# Reading a toxin surface with antibody side chains

A surface that sets hydrocarbon beside charge makes competing demands: its nonpolar side chains favor burial, while its charged ones need water or a complementary partner. The target here, a bacterial RelE/ParE family toxin from a type II toxin-antitoxin system, presents such a surface to an antibody Fv. All structures and binding changes described are computed, not measured.

Target sequence: MERFDAVNKSVIFHKRAAEVIRAFSKAVRTDIGELLFDLQRGESIGMPAAGPMPTIAAGAYELRVKDADGIYRVFYYLKSAEGILVFHAFVKKT

Starting Fv: VH: QVQLQQPGTELVNPGASLKMSCKTSGYFFDFSSLHWVKQTPGQGLEWIGAIEPFPRETSYSQKFKGKATLTTDTSSSTAYMQLSSLTSEDSAVYYCARDKDDTPRYWGQGTSVTVSS VL: QIVLTQSPSSLAVSVGEKVTLSCKSSQSLLSSKDGRNAIAWYQQKSGRSPKLLLHWATTRASGVPDRFTGSGSGTDFTLTISSVKAEDLAVYYCQQTYSDPPTFGGGTKLEIK

Folding the sequences together gives this model.
């Protein structure tokens, strides 16, 4: 039996995560948005762009986007009826 | 399959205001800028401005400040441009386009605006 | 504002011919930030919206045939169509994305004999 709730999933941001993402460059936000759109459609995103992060929290996942300044890490839950909850983000500079 | 849907035609009176829509699908609306571009017959293309829904930033060509106002409704993934105090010089085709790599990449089919006398 | 001058204003060629279109900028479009030339090329067919062909002077947009190539740096840029097809009937525009406001060239109308 196939669930058909993968299309049109909402994305909800914790305030602190949204503030961090606001400070990313436009190019980085666009790349994050493309990955978030894939998640809204129920697409699987493979490593290294996405993967589970149980060390952060049970049921947590991570998206990764890279540019010349570093690796941008965005953490989310793929949850039930509320959709995708983005709860943390940061950049790991290189 | 990024799509930007615009109404095909608008006929308006001089002096009126017009708010036109650009309904988007196929990408995460909040994290991409939308450009607006004017095309007059025989005069080519003019950039009007751009809006990024998140973090709610707009920029305008100096020529269009006071003429055009860009807004968005993120709940419906729709962008709007309002043109004020219409004259015959505002008769044109108006495009919205989604930015990628600082370039208008995905274009709507345009709204043809005619300001009647 | 940066002025882009396209030449010729129009031309007519036969199918299979090579076409070279010029775009000259009033100032350098070479970005010190990323080493790229901030110029794009568009194709517009009658009654249709512009279609992006190239950006950063030489990078083809997805789905654009490889007969379309870009070259140039600084102030002088060229779009080349290596073997023109009937479907290439259009007006071609360059656009600088170096500084606000982004500006477009006046276009080159390509006709097929």
């Amino acid at each position: 039996m196939e669930r058909f709730d993968a299309v049109n999933k909402s994305v909800i941001f914790h305030k602190r995560a949204a503030e961090v993402i606001r400070a990313f460059s436009k190019a980085v936000r666009t790349d994050i948005g493309e990955l978030l759109f894939d998640l809204q459609r129920g697409e699987s995103i493979g490593m290294p762009a996405a993967g589970p992060m149980p060390t952060i929290a049970a049921g947590a996942y991570e998206l990764r986007v890279k540019d010349a300044d570093g690796i941008y890490r965005v953490f989310y839950y793929l949850k039930s009826a509320e959709g995708i909850l983005v709860f943390h983000a940061f950049v790991k500079k290189t | 399959q990024v799509q930007l849907q615009q109404p095909g035609t608008e006929l308006v009176n001089p002096g009126a205001s017009l708010k036109m829509s650009c309904k988007t699908s196929g990408y995460f609306f909040d994290f991409s800028s939308l450009h607006w571009v004017k095309q007059t017959p025989g005069q080519g293309l003019e950039w009007i401005g751009a809006i990024e829904p998140f973090p709610r930033e707009t920029s305008y060509s100096q020529k269009f400040k006071g003429k055009a106002t860009l807004t968005t409704d993120t709940s419906s993934s729709t962008a709007y441009m309002q043109l004020s105090s219409l004259t015959s010089e505002d008769s044109a085709v108006y495009y919205c386009a989604r930015d990628k790599d600082d370039t208008p990449r995905y274009w709507g089919q345009g709204t043809s605006v005619t300001v009647s006398s | 504002q940066i002025v882009l001058t396209q030449s010729p204003s129009s031309l007519a060629v036969s199918v299979g011919e090579k076409v070279t279109l010029s775009c000259k900028s009033s100032q350098s479009l070479l970005s010190s930030k990323d080493g790229r030339n901030a110029i794009a090329w568009y194709q517009q067919k009658s009654g249709r919206s512009p279609k992006l062909l190239l950006h950063w002077a030489t990078t083809r947009a997805s789905g654009v045939p490889d007969r379309f190539t870009g070259s140039g740096s600084g102030t002088d840029f060229t779009l080349t169509i290596s073997s023109v097809k009937a479907e290439d009937l259009a007006v071609y525009y360059c656009q600088q994305t170096y500084s606000d406001p982004p500006t477009f060239g006046g276009g080159t109308k390509l006709e097929i004999k």

Antibody residues carry HC or LC for heavy or light chain and are numbered sequentially along each; residues without a prefix belong to the target. Each step is compared with the current lead, the best design so far, initially the starting Fv.

## CDR-H1 and the hydrophobic patch

Step 1 is HC p.Tyr27Ser/p.Phe31Leu/p.Pro55Ala. In CDR-H1, HC Tyr27 grazes Phe37, while HC Phe31 packs against Phe13, Ile21, Arg29, Ile32, Gly33 and Leu36 and makes a backbone hydrogen bond to Thr30. HC Pro55, in CDR-H2, rests on Arg22 and Arg29. The modelled interaction gets weaker. The leucine gives up Phe13, Ile21 and Leu36, the alanine only brushes the arginines, and the HC Arg98 salt bridge to Glu34 disappears. HC Phe54 picks up Phe13 and a backbone hydrogen bond to Arg22, apparently too little compensation.

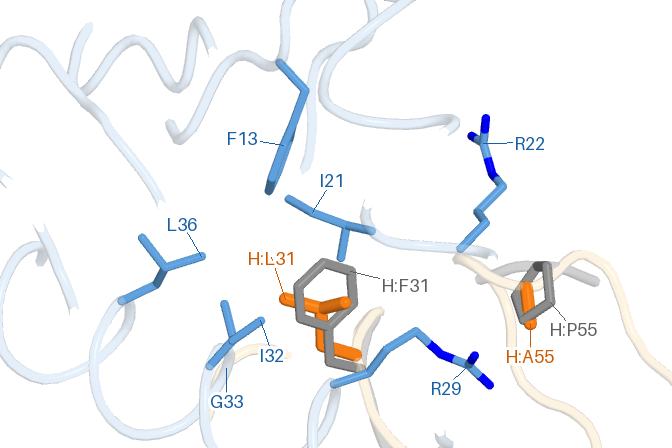
HC p.Phe31Leu/p.Pro55Ala near Phe13, Arg22 and Arg29, with old side chains gray, new ones orange and target residues blue. Throughout, dashed lines are the polar contacts of just the one model drawn; only those that persist from model to model count as bonds in the text.

Step 2 brings HC p.Gly26Ile/p.Tyr27Pro/p.Phe28Leu. The first two positions skim Phe37, and HC Phe28 covers Val11, Phe13, Gly33, Leu36 and Gln40. A large predicted loss follows, with no reliable placement of the antibody. Leucine may cover less of this strand and helix surface, and both accompanying mutations restrict the backbone.

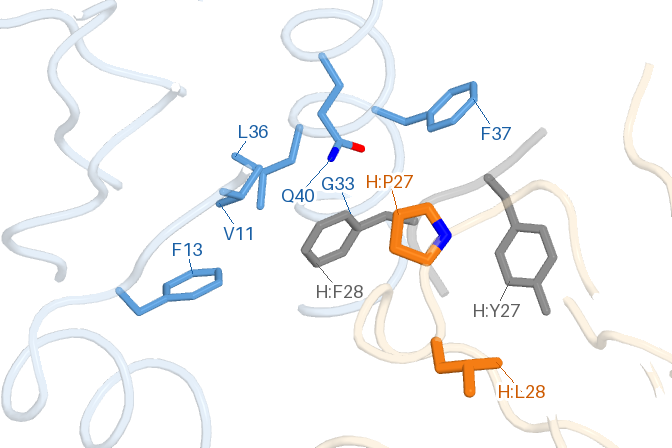
HC p.Tyr27Pro/p.Phe28Leu overlaid on the lead's pose, near Val11, Phe13 and Phe37.

In step 3, HC p.Phe31Tyr/p.Ser32Thr/p.Ser33Val alters the ring beside Ile21 and Leu36 and the serines that lightly touch Thr30 and Lys26, respectively. The predicted effect is strongly negative, and the binding arrangement becomes uncertain. A hydroxyl may be costly to bury here, or the branched residues may crowd the loop.

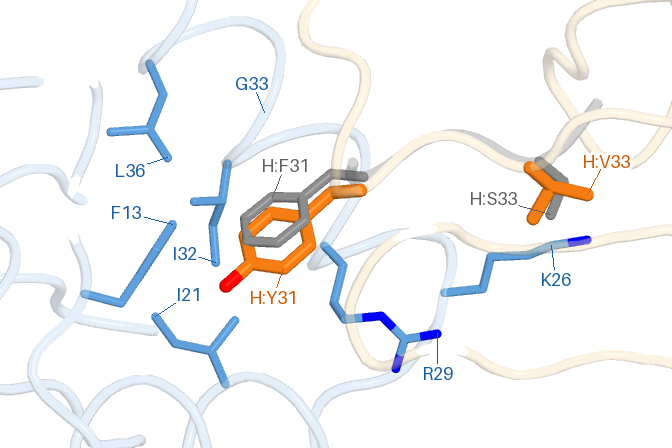
HC p.Phe31Tyr/p.Ser33Val with Ile21, Lys26 and Leu36.

## CDR-H2, CDR-H3 and the charged rim

Step 4 introduces HC p.Phe54Asn/p.Pro55Lys/p.Arg98Ile. HC Phe54 lies against Ala18, Ile21, Arg22 and Arg29, HC Pro55 shares those arginines, and HC Arg98 of CDR-H3 pairs with Glu34. The modelled interface deteriorates sharply, leaving no dependable pose. Plausible causes are the missing ring, the forfeited salt bridge and a lysine placed near positive charges.

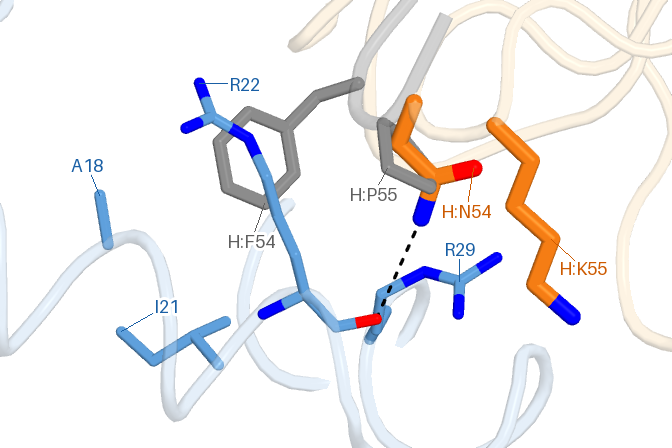
HC p.Phe54Asn/p.Pro55Lys beside Ala18, Ile21, Arg22 and Arg29.

The mutations of step 5, HC p.Phe31Leu/p.Glu52Tyr/p.Pro55Phe, surround Arg29: the phenylalanine and proline pack against it, and the glutamate forms a salt bridge with it. The combination is computed to be highly unfavorable, and new contacts cannot be assigned. Aromatic rings can stack on arginine, but these may fit poorly and cannot balance its charge.

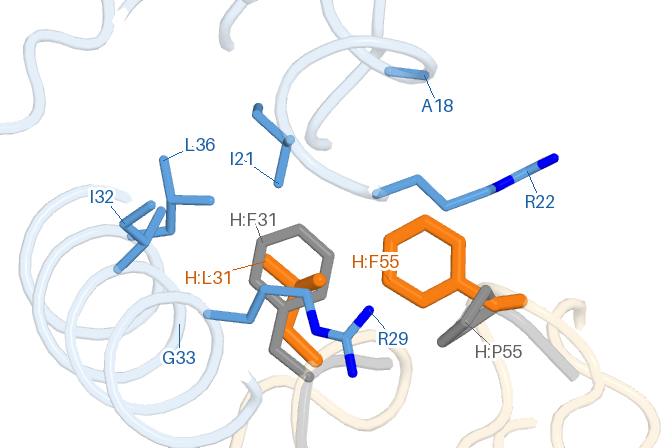
HC p.Phe31Leu/p.Pro55Phe around Ile21, Arg22 and Arg29.

Step 6, HC p.Phe31Ser/p.Arg98Lys/p.Asp99Gly, changes the ring over Ile32 and Gly33, a partner of Glu34, and an aspartate just reaching Lys26. The modelled interaction gets much weaker, without a settled geometry. Lysine preserves the charge, though with less reach, while serine probably leaves nonpolar surface uncovered and glycine may loosen CDR-H3.

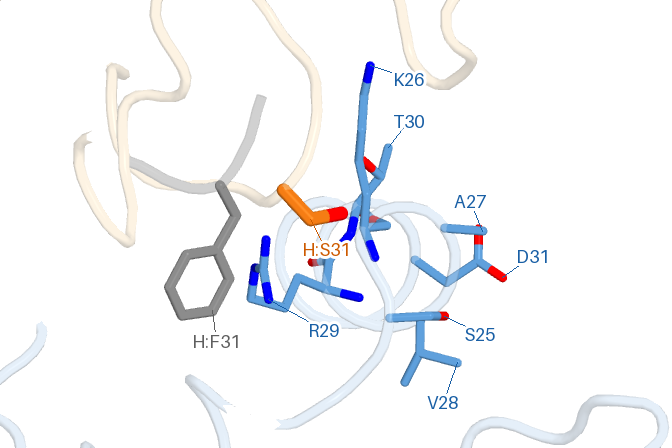
HC p.Phe31Ser superimposed on the lead's pose, near Lys26, Arg29 and Thr30.

For step 7, HC p.Ser32Thr/p.Ser33Gly/p.Asp102Ile replaces the serines bordering Thr30 and Lys26, along with the aspartate that forms a salt bridge to Lys26. The result is a steep predicted loss and no trustworthy complex. Isoleucine cannot pair with the lysine, although the serine mutations could matter as much.

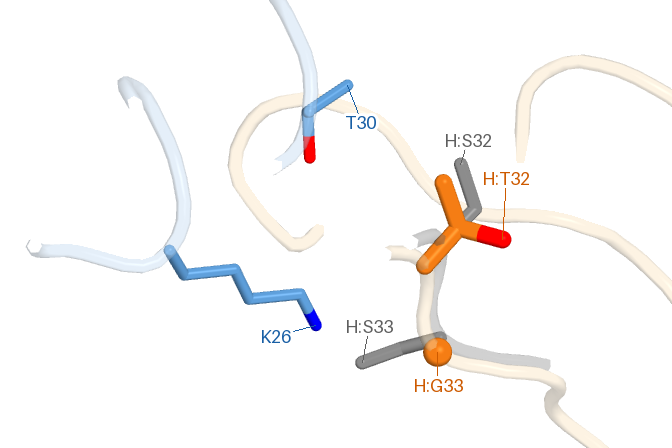
HC p.Ser32Thr/p.Ser33Gly next to Lys26 and Thr30.

Step 8 applies HC p.Gly26Ile/p.Pro55Trp/p.Lys100Arg to the glycine near Phe37, the proline on Arg22 and Arg29, and a lysine paired with Glu34. The predicted effect is severely negative, with the antibody's position unresolved. Since arginine keeps the charge, added bulk or altered loop shape seems the likelier cause.

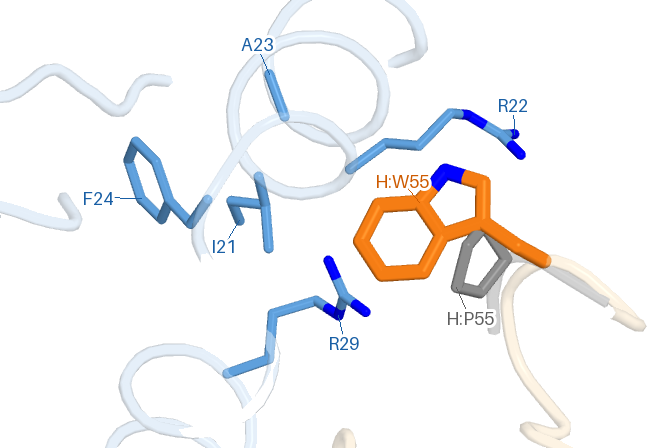
HC p.Pro55Trp laid onto the lead's pose, near Ile21, Arg22 and Arg29.

## The aromatic contacts and their neighbors

In step 9, HC p.Phe28Trp/p.Phe54Pro/p.Pro55Thr exchanges the rings over Val11 and Ala18, respectively, and the proline against the arginines. The modelled interface deteriorates greatly, and no firm pose emerges. Tryptophan may be too large for its site, while shifting the proline could reshape CDR-H2 as well as removing its aromatic contact.

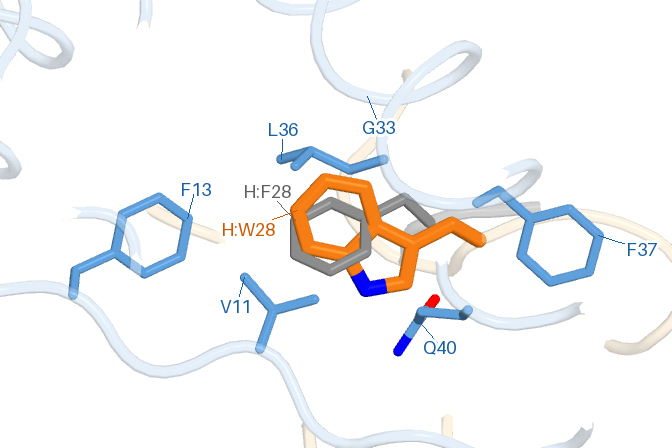
HC p.Phe28Trp overlaid on the lead's pose, with Val11, Phe13 and Leu36.

Step 10 tests HC p.Phe54His/p.Pro55Asp/p.Arg98Pro, affecting the pair that packs on Arg22 and Arg29 and the arginine bridging to Glu34. This set is computed to be very unfavorable, and its contacts remain undefined. Aspartate might suit the target's arginines, but histidine is more polar than phenylalanine, and proline both removes a charge and constrains CDR-H3.

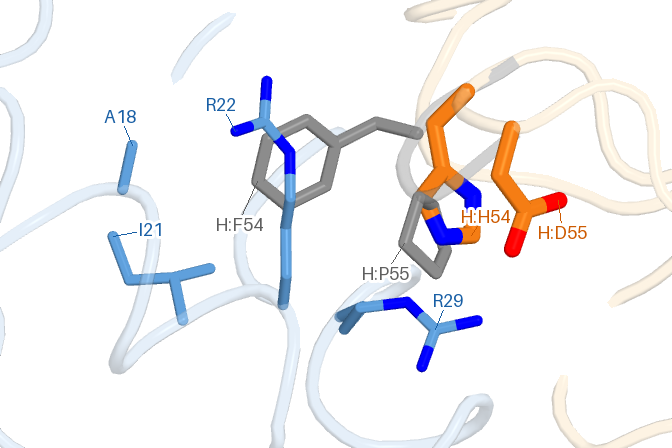
HC p.Phe54His/p.Pro55Asp facing Ala18, Ile21, Arg22 and Arg29.

With HC p.Phe28Ile/p.Ser32Leu/p.Asp102Trp, step 11 changes the ring on Val11 and Phe13, the serine near Thr30 and the aspartate paired with Lys26. A major predicted loss results, with no convincing placement. Hydrophobicity alone appears insufficient: isoleucine lacks the flat aromatic face, and the other replacements put bulk beside polar groups.

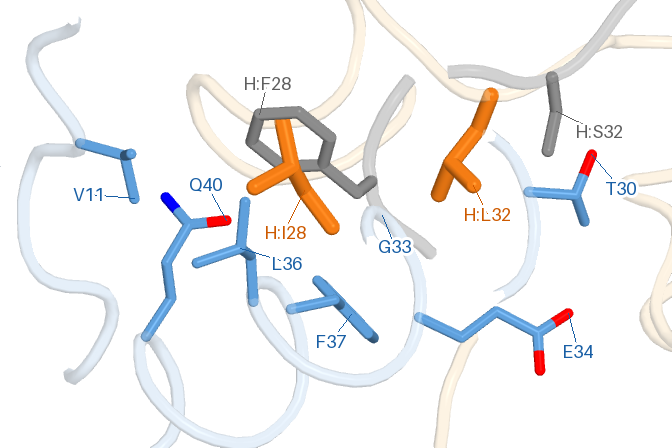
HC p.Phe28Ile/p.Ser32Leu near Val11, Thr30 and Leu36.

Step 12 combines HC p.Phe31Tyr/p.Ser33Val/p.Lys100Arg, at positions that respectively pack on the patch around Ile32, brush Lys26 and pair with Glu34. The modelled interaction gets far weaker, and the pose is indeterminate. The tyrosine and valine shared with step 3 are suspects, but neither is tested alone.

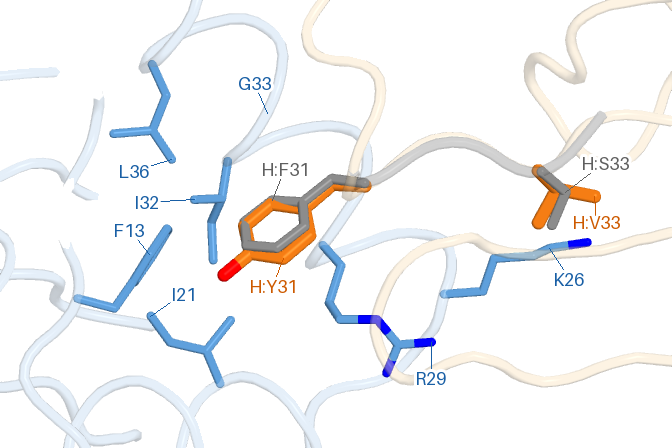
HC p.Phe31Tyr/p.Ser33Val among Phe13, Lys26 and Ile32.

Step 13 joins HC p.Phe31Leu/p.Asp102Ser with LC p.Tyr98Ile. The HC residues contact the hydrophobic patch and Lys26, respectively; the CDR-L3 tyrosine has no persistent target contact. The predicted effect is markedly negative, and no credible complex forms in the model. Shrinking the ring while removing a salt bridge may be too costly, and the LC mutation could disturb loop support.

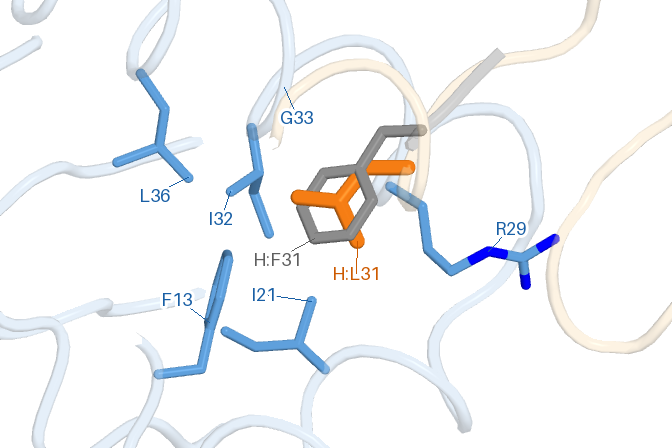
HC p.Phe31Leu with Phe13, Ile21, Ile32 and Leu36.

## The periphery and Lys26

Step 14 joins HC p.Glu57Lys/p.Pro104Leu with LC p.Ala38Tyr, in CDR-H2, CDR-H3 and CDR-L1. None of the original residues consistently touches the target. The modelled interface improves, and this variant becomes the current lead. The replacements also stay clear of the target, but HC Lys100 now packs against Glu34 in addition to pairing with it. An indirect adjustment of the loops is possible; direct contacts do not identify the responsible mutation.

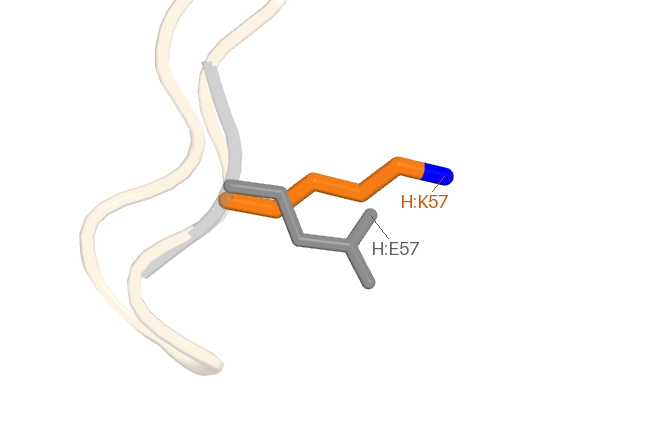
HC p.Glu57Lys, with no target residue close enough to be drawn.

Step 15 makes HC p.Asp30Ala/p.Asp99Glu with LC p.Thr58Ser. In the current lead, HC Asp99 forms a salt bridge with Lys26, whereas the other two positions lack steady contacts. There is a predicted gain, and all three mutations carry forward. HC Glu99 keeps the bridge and packs along Lys26, HC Glu52 also packs there, and HC Asp102 loses its own bridge. The longer glutamate may fit the lysine better, although its contribution is not isolated.

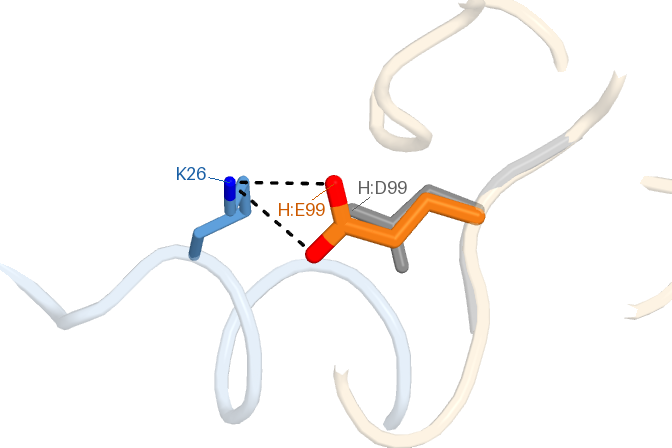
HC p.Asp99Glu beside Lys26.

## The surface around Phe13

Step 16 is HC p.Phe31Leu/p.Pro53Val/p.Asp102Glu. HC Phe31 still spans the patch from Phe13 to Leu36 and bonds to Thr30 through the backbone; the other two residues make no regular contact. The modelled interaction gets stronger, making this the current lead. The leucine retains only Arg29, Ile32 and Gly33, and the new valine and glutamate do not engage the target. HC Phe54 gains Phe13 and a backbone hydrogen bond to Arg22, while HC Pro55 packs on Arg29.

The same HC Phe54 contacts appear in step 1, suggesting that leucine makes room for the neighboring ring. Given the predicted losses in steps 1, 5 and 13, its value probably depends on context. Here HC Pro55 and acidic partners for Arg29 and Lys26 all remain, and freeing the backbone at HC position 53 may help.

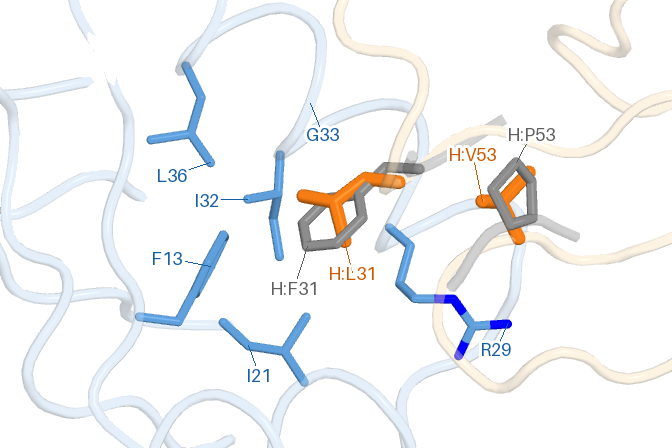
HC p.Phe31Leu/p.Pro53Val near Phe13, Ile21, Arg29 and Ile32.

Step 17 introduces HC p.Gly26Leu/p.Ala30Thr/p.Phe54Tyr. The glycine skims Phe37, the alanine now packs on Phe4, and the phenylalanine contacts Phe4, Phe13, Ala18, Ile21, Arg22 and Arg29. The change is computed to be strongly unfavorable, with no assured pose. New hydroxyls may suit this enclosed nonpolar region poorly, and replacing glycine could strain CDR-H1.

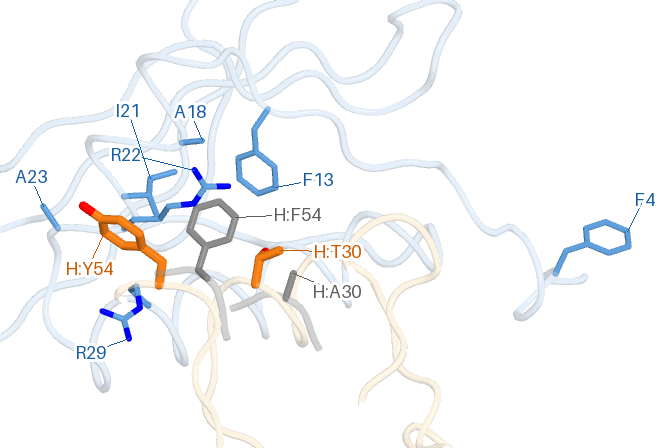
HC p.Ala30Thr/p.Phe54Tyr with Phe4, Phe13, Ile21 and Arg22.

In step 18, HC p.Tyr27Arg/p.Leu31Val/p.Arg98Tyr replaces the tyrosine grazing Phe37, the leucine on Arg29, Ile32 and Gly33, and the arginine paired with Glu34. The modelled interface deteriorates substantially and cannot be placed reliably. Valine may be too short to preserve the packing, and tyrosine cannot supply the salt bridge.

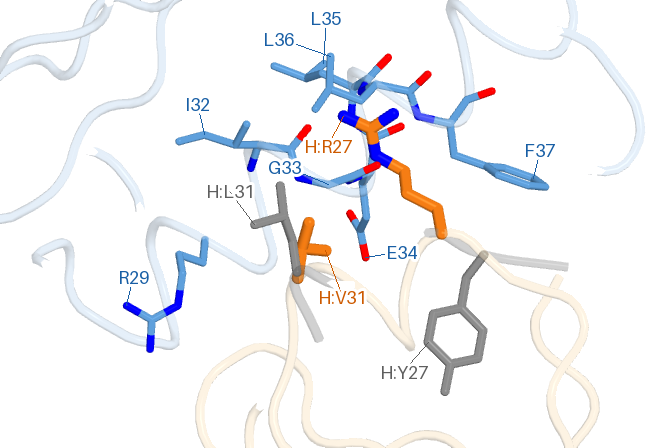
HC p.Tyr27Arg/p.Leu31Val superimposed on the lead's pose, near Arg29, Ile32 and Phe37.

## The assembled interface

The best design is that of step 16, carrying the mutations of steps 14, 15 and 16. Its predicted binding is far stronger than that of the starting Fv, and its interface is modelled with confidence.

Final Fv: VH: QVQLQQPGTELVNPGASLKMSCKTSGYFFALSSLHWVKQTPGQGLEWIGAIEVFPRKTSYSQKFKGKATLTTDTSSSTAYMQLSSLTSEDSAVYYCAREKDETLRYWGQGTSVTVSS VL: QIVLTQSPSSLAVSVGEKVTLSCKSSQSLLSSKDGRNYIAWYQQKSGRSPKLLLHWASTRASGVPDRFTGSGSGTDFTLTISSVKAEDLAVYYCQQTYSDPPTFGGGTKLEIK

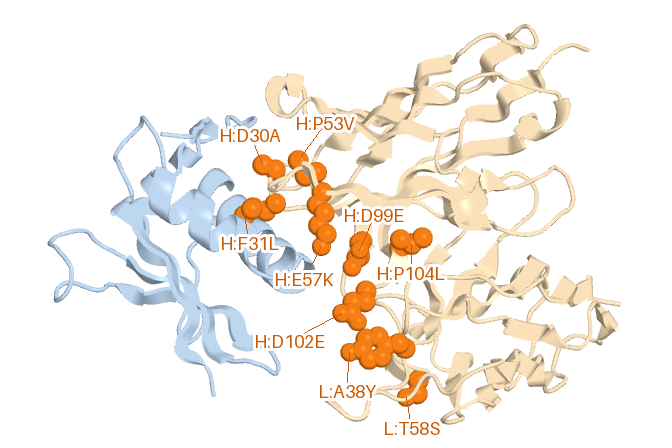
The final complex, with the target pale blue, the antibody pale orange and side chains that differ from the start shown as orange spheres.

The predictions favor a heavy-chain interface built on two phenylalanines: HC Phe28 over Phe4, Val11, Phe13, Gly33, Leu36 and Gln40, and HC Phe54 reaching from Phe4 and Phe13 to Ala18, Ile21, Arg22 and Arg29. Compact residues complete the packing, with HC Ala30 and framework HC Thr74 on Phe4, HC Pro55 on Arg29 and, in this setting, HC Leu31 against Arg29, Ile32 and Gly33. The rim calls for complementary charges: acidic HC Glu52 for Arg29, acidic HC Glu99 for Lys26, and basic HC Arg98 and HC Lys100 for Glu34.

Because mutations always come in groups, the cautions are inferences. The predictions argue against replacing either phenylalanine, HC Pro55 or HC Gly26, enlarging HC Ser32 or HC Ser33, putting hydroxyls into the hydrophobic patch, and trading away salt bridges. They favor preserving this core while refining the loop positions around it.